# Fitting a minibinder to glycine cleavage system H protein

The starting design is a 78-residue minibinder that lays one strand alongside a strand of its target, the glycine cleavage system H protein from Chloropicon, and rests a helix on the neighboring surface.

Target sequence: MRSKVFTRAQEVLRRVGTRGGEERRVVFTMGVTERGLEDIGEVKAVTFPGKGAEREKGEVVAEVHWEGVVDSSADEMYHSLFRYEGNGLRKLRAPFACTVLELNSKLAANPNGPEILDAEREEGGGWIVQLEARERDLEGALKEGDVLSEEAYEEAKEAEDQLGRQGDAGRLQY

Starting binder: MRFRLRVRIRRRFFDDDRDVPAEVDARVEGGILHFRLRLIDEDNFVRFTGPFTPENLRNLQFLLRRKLRVYVDFFLFR

This is the structural model for those sequences.
Amino acid sequence: MRSKVFTRAQEVLRRVGTRGGEERRVVFTMGVTERGLEDIGEVKAVTFPGKGAEREKGEVVAEVHWEGVVDSSADEMYHSLFRYEGNGLRKLRAPFACTVLELNSKLAANPNGPEILDAEREEGGGWIVQLEARERDLEGALKEGDVLSEEAYEEAKEAEDQLGRQGDAGRLQY
Amino acid sequence: MRFRLRVRIRRRFFDDDRDVPAEVDARVEGGILHFRLRLIDEDNFVRFTGPFTPENLRNLQFLLRRKLRVYVDFFLFR
Repeated sequence: MRSKVFTRAQEVLRRVGTRGGEERRVVFTMGVTERGLEDIGEVKAVTFPGKGAEREKGEVVAEVHWEGVVDSSADEMYHSLFRYEGNGLRKLRAPFACTVLELNSKLAANPNGPEILDAEREEGGGWIVQLEARERDLEGALKEGDVLSEEAYEEAKEAEDQLGRQGDAGRLQY
Repeated sequence: MRFRLRVRIRRRFFDDDRDVPAEVDARVEGGILHFRLRLIDEDNFVRFTGPFTPENLRNLQFLLRRKLRVYVDFFLFR
């Protein structure tokens, strides 16, 4: 089984172990990719539904609470006055049926710590939540393309970047 | 003055553009744009305030694209 796989929602899954006897279960961590972190501001909190929570595919397994402000007067790249204020939740959703095991205690204690930035890096990187699921469900998601290998994920990122360069250079219509 | 702003908000999921449900309120008062956006399924909020100029509309489009990865077209009519 691959050690690192990705969702289509910019999340990274890492296998950290196995459990069980006759029906093999995998334990894995879930974090946000570098690309996914570009879409959020300053992290204020991370929350989860609690240890032992059972989740079906698509249900929330963790939330990153964030906010961000851009004030034109504080940033020399802007030549017009404005204030942009954003806030929201980055929801991490179960890629398949799973059980919630743990929230990353380092992030729970210091939500704006650097650990959230390292989810894609080598082992021991920043993860948000630890989950357990049947190994066959992870393997099925890979076969169906609901979860991507690292190679497939990198190819998808490059394709997305090329579409951006093709110039949605912003036809502004008033 | 109040104008009708029709906004198409899409988010790119790799190669797949999808419309996203959103609530938008935009008004211009005294030459100042007051723009508010809520992405309904994601509970994301944006407020943008500044002089109503083509440059600030481009700044708003840039920030929405950069910070929320949403692509917005503005259509203005009375």

Binder residues F45, R47 and T49 form backbone hydrogen bonds with target N87, E85 and R83. The helix covers an aromatic patch around target F82 and Y84, while the binder's C-terminal strand meets the target's tail, L172 to Y174. All structures and outcomes here come from computation, not experiment. Each variant is built on, and compared with, the current lead: the best design so far.

## The rim and the aromatic patch

What happens with F to L at position 14, N to S at 44 and R to K at 65? The variant ranks far better and becomes the current lead. L14 keeps much of the old packing, trading target L148 for K157. S44 gives up a hydrogen bond to target L89, and K65 forms a salt bridge with target D168 where arginine bonded to its backbone. No single mutation can claim the gain.

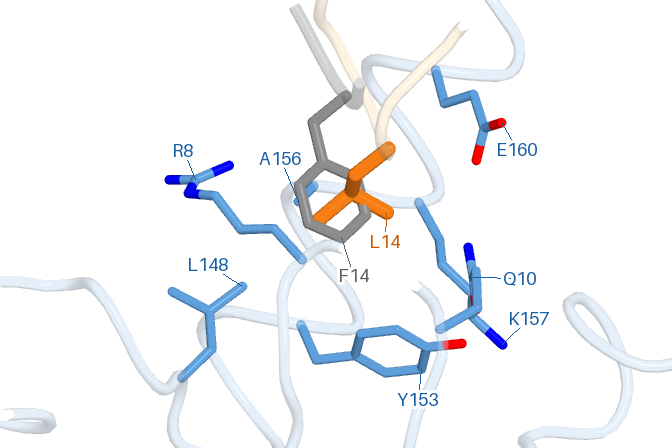
F to L at position 14 near target R8, Y153, A156 and K157, with the old side chain gray, the new one orange and target residues blue. Here and below, any dashes link polar atoms that lie close in one sampled model; the discussion ignores those that don't recur across predictions.

How does L to F at position 63 fare? It ranks far worse. The leucine sits against target V70, F82 and Y84, and with phenylalanine no reliable binding arrangement emerges. The ring may be too bulky there.

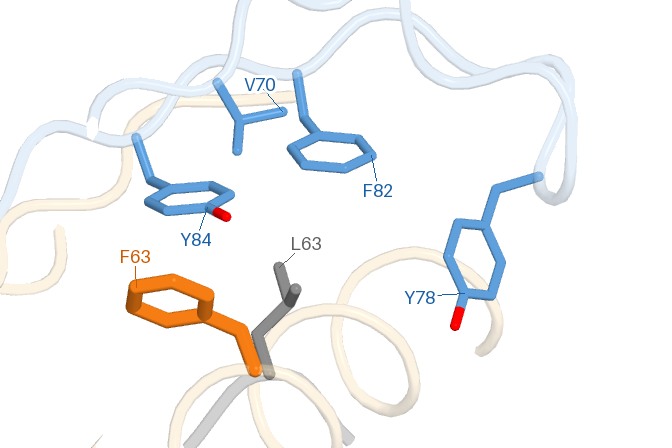
L to F at position 63 among target V70, Y78, F82 and Y84.

What if L to F at position 63 comes with P to R at 54? The pair ranks worse than the current lead. R54 lies against target Y174, which proline only grazed, and F63 adds target Y78 to its neighbors. Extra contact does not guarantee a better fit.

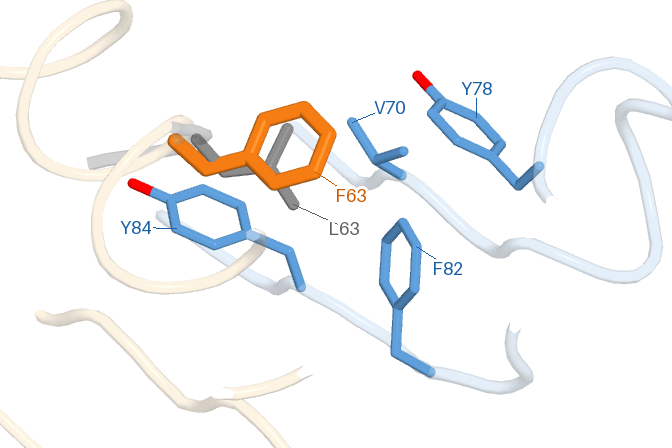
L to F at position 63, with target V70, Y78, F82 and Y84.

## The paired strand

What about F to E at position 13 and T to I at 49? This variant ranks better, and both mutations carry forward. Position 13 loses a marginal contact with target R8, while I49 retains the backbone bond to target R83. Isoleucine suits strands and glutamate suits exposed surfaces, but the direct contacts do not explain the improvement.

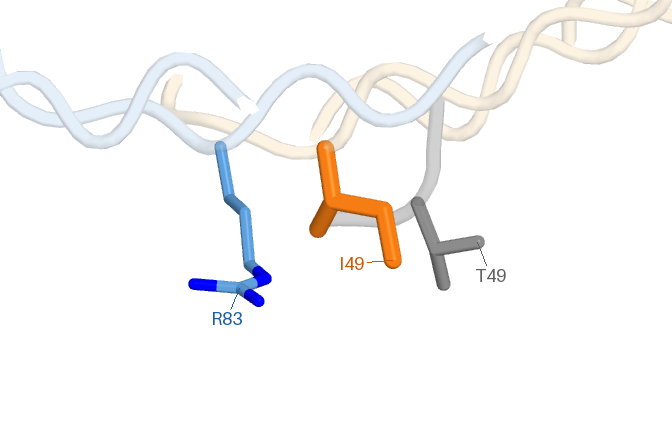
T to I at position 49 beside target R83.

Where do F to E at position 45 and F to S at 75 leave the design? It ranks worse. E45 keeps the backbone bond to target N87 and S75 still touches target Q173, but binder L60 and L64 lose contact with target Y84. Removing the rings may disturb packing indirectly.

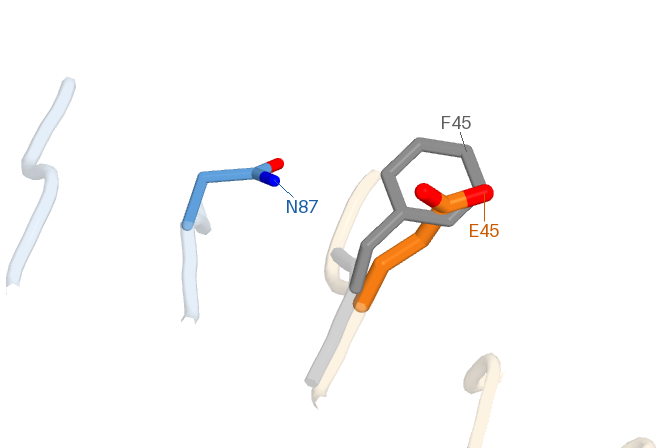
F to E at position 45 beside target N87.

## The helix and its surroundings

What follows from D to R at position 16 and K to Q at 67? The result ranks worse. K67 hydrogen-bonds to the backbone of target D39 and I40, whereas the shorter, neutral glutamine bonds to target Y84. R16 also brings positive charge close to target R8, so either mutation could be responsible.

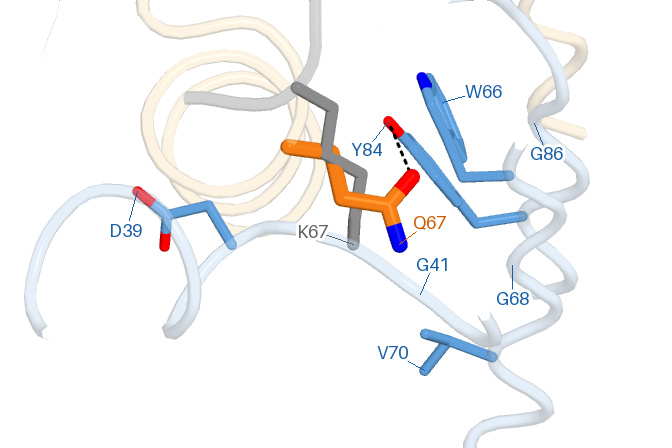
K to Q at position 67 near target D39, W66 and Y84.

How do R to Y at position 10, F to E at 45 and L to F at 63 combine? They rank far worse, with no dependable placement on the target. R10 had no lasting target contact, and the other two mutations have already appeared in lower-ranking variants.

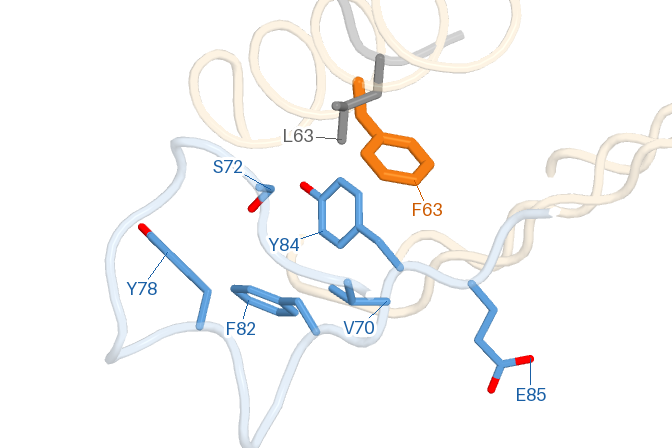
L to F at position 63 near target V70, Y78, F82 and Y84.

And D to R at position 16, P to R at 54 and Y to E at 71? This set ranks far worse, leaving the complex uncertain. None of the original residues has a firm target contact, so lost contacts offer little explanation.

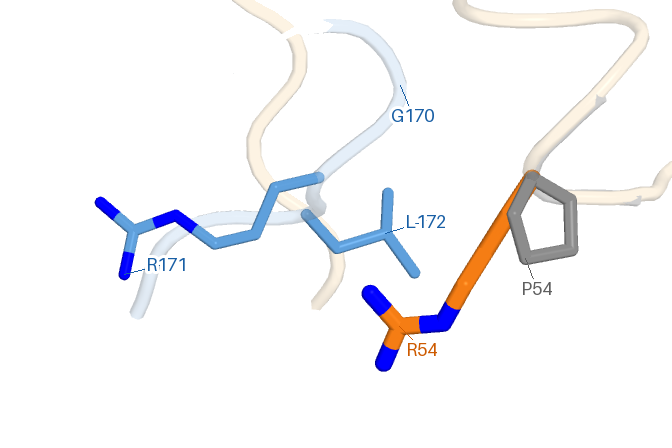
P to R at position 54, overlaid on the earlier design's pose, near target G170, R171 and L172.

What comes of F to E at position 45, L to F at 63 and K to Q at 67? The design ranks far worse. Strand pairing at 45 survives and F63 again reaches target Y78, but Q67 lacks the lysine's bonds to target D39, I40 and R90, a plausible part of the cost.

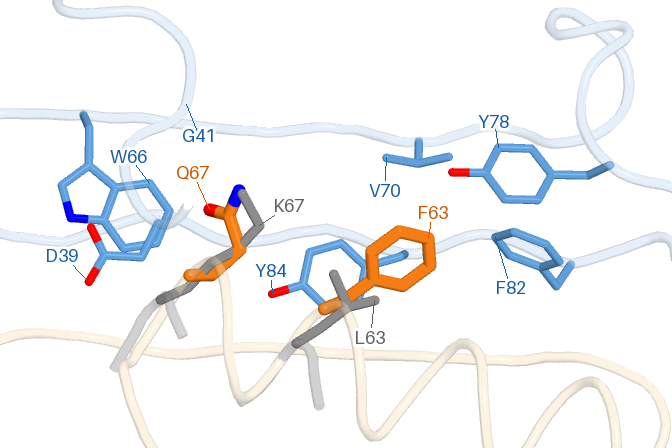
K to Q at position 67 and L to F at 63, with target D39, W66, Y78, F82 and Y84.

How does the helix take R to I at position 66 and L to I at 68? The variant ranks far worse and cannot be placed reliably. Isoleucine cannot reproduce R66's salt bridges to target D39 and D161. At 68, where leucine touches target W66, branching close to the backbone may also suit the helix poorly.

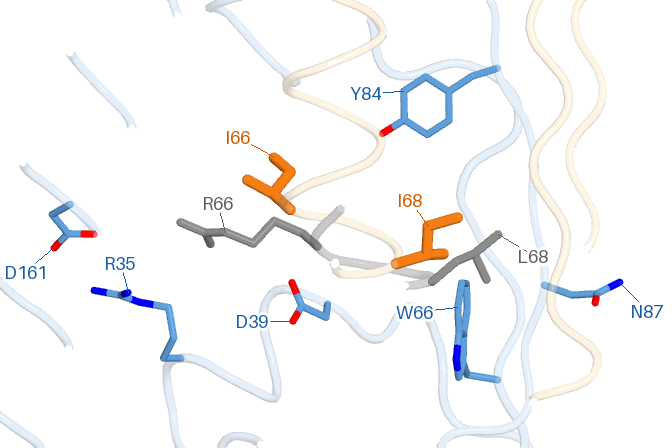
R to I at position 66 and L to I at 68, near target R35, D39, W66 and D161.

What does F to M at position 74 do alone? It ranks far worse, with no convincing bound structure. F74 pairs with target Q173 through its backbone, which methionine could also do, so the ring may help hold this strand in position.

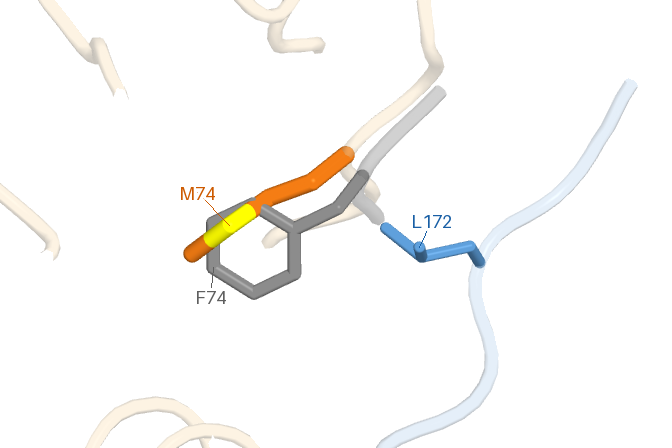
F to M at position 74, overlaid on the earlier design's pose, beside target L172.

What about F to R at position 48, E to D at 55 and L to H at 63? Together they rank far worse, and the binding geometry is unresolved. F48 and L63 both cover target F82 and Y84, a surface that probably disfavors polar replacements. Aspartate also shortens the side chain that meets target H79 and S80.

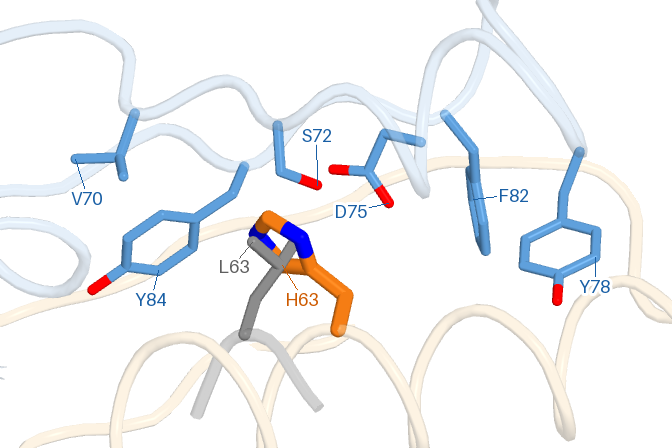
L to H at position 63 among target V70, Y78, F82 and Y84.

How does K to Q at position 67 fare by itself? It ranks far worse. Glutamine still touches target W66 and Y84 and gains a hydrogen bond to the latter, but the bonds to target D39, I40 and R90 disappear. Lysine's reach and charged tip appear well suited to backbone oxygens here.

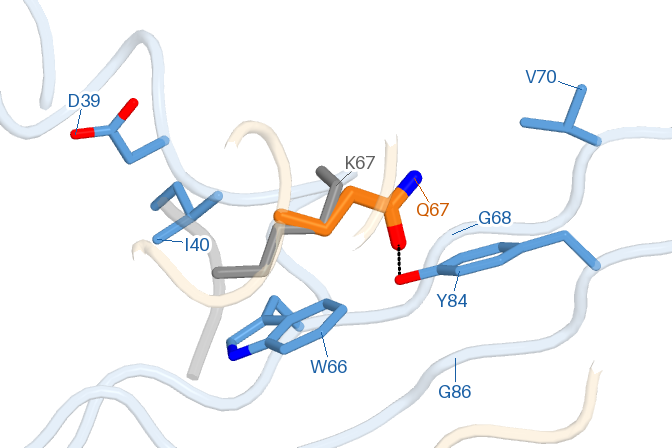
K to Q at position 67, with target D39, I40, W66 and Y84.

## The target's tail and central loop

What does P to R at position 54 do by itself? It ranks better and gives the new current lead. Proline only brushed target G170, while arginine rests on target L172 and hydrogen-bonds to Y174. Binder N59 and Q61 also gain bonds to target R165 and R171. Its earlier companion mutations apparently masked the benefit.

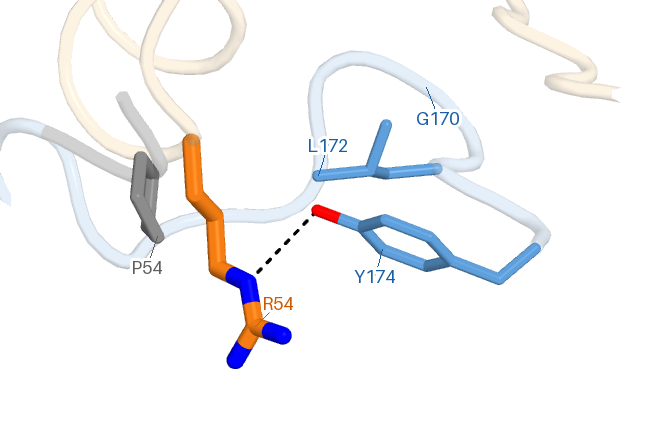
P to R at position 54 near target G170, L172 and Y174.

What happens with R to V at position 54, N to V at 56 and N to W at 59? The variant ranks far worse. These positions lose their hydrogen bonds to target Y174, L81 and R165, although W59 finds target S80. The binder shifts, perhaps to accommodate tryptophan, and its F45 pairs with target E85 instead of N87.

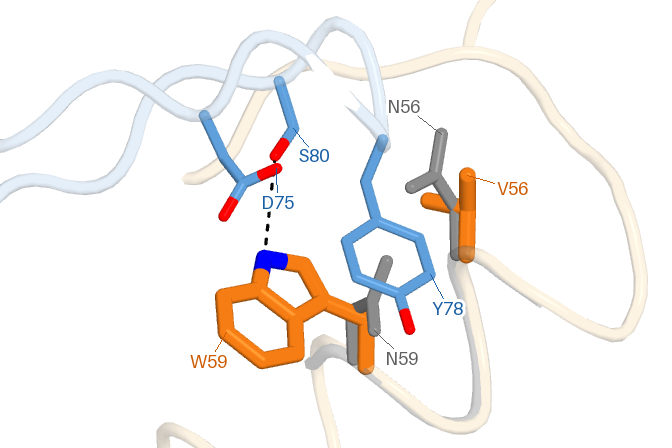
N to W at position 59 and N to V at 56 near target D75, Y78 and S80, with the old binder overlaid on the new pose.

Where do E to Q at position 55, Q to M at 61 and V to L at 72 land? They rank far worse, without a trustworthy complex. The original residues bond to the backbone of target H79, R171 and A169, respectively. Methionine lacks glutamine's hydrogen-bonding amide, though its share of the loss is unknown.

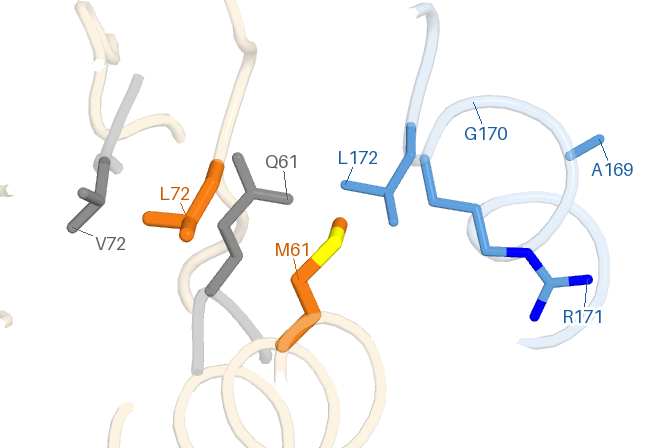
Q to M at position 61 and V to L at 72, beside target A169 through L172.

How about P to L at position 51 with N to Q at 56? This pair ranks far worse, and its placement is uncertain. P51 leans on target L81 while N56 bonds to that residue's backbone, an arrangement that may not tolerate longer side chains.

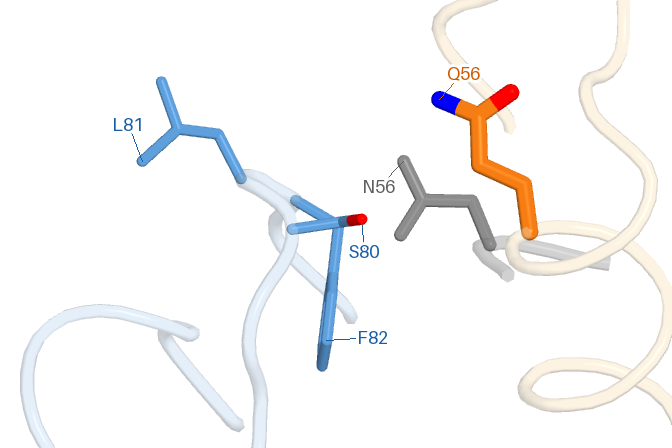
N to Q at position 56, overlaid on the earlier design's pose, near target S80, L81 and F82.

What results from F to M at position 48 and F to I at 74? The variant ranks far worse and has no well-defined binding position. The rings lay against target F82 and Y84, and target L172, respectively. Both replacements are hydrophobic, suggesting that shape matters too.

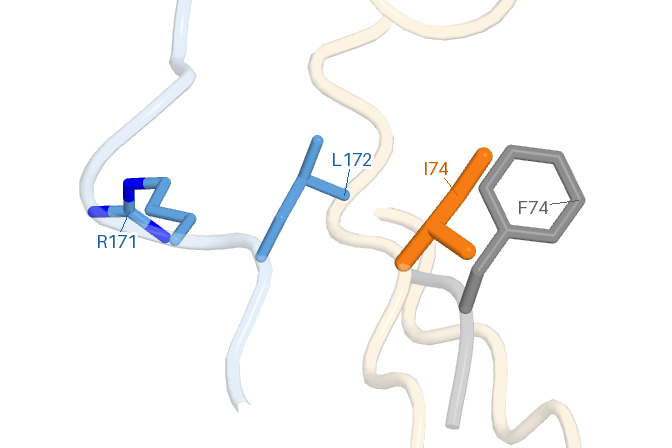
F to I at position 74 beside target R171 and L172.

## What this target wants

The best design carries F to E at position 13, F to L at 14, N to S at 44, T to I at 49, P to R at 54 and R to K at 65. It ranks far better than the start, with a confidently predicted interface.

Final binder: MRFRLRVRIRRRELDDDRDVPAEVDARVEGGILHFRLRLIDEDSFVRFIGPFTRENLRNLQFLLKRKLRVYVDFFLFR

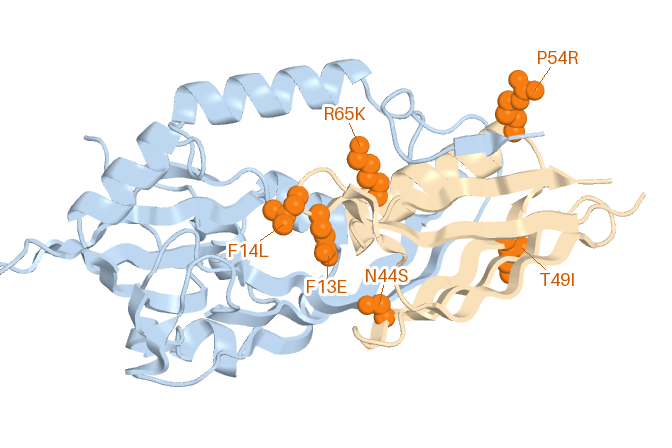
The final complex, with the target pale blue, the binder pale orange and side chains that differ from the start as orange spheres.

The predictions favor backbone pairing on both sides of the helix: binder positions 45, 47 and 49 with target N87, E85 and R83, and positions 72, 74 and 76 with the target's tail. Single mutations give the clearest side-chain preferences: arginine at 54 to reach the tail, leucine at 63 on the aromatic patch, lysine at 67 for the backbone of target D39 and I40, and phenylalanine at 74.

Combined mutations suggest, less firmly, keeping an aromatic at 48, hydrogen-bonding side chains at 56, 59 and 61, and a positive charge at 66 facing the target's acidic residues. The predictions argue against putting a ring at 63, swapping the lysine at 67 for glutamine, or treating hydrophobic side chains as interchangeable.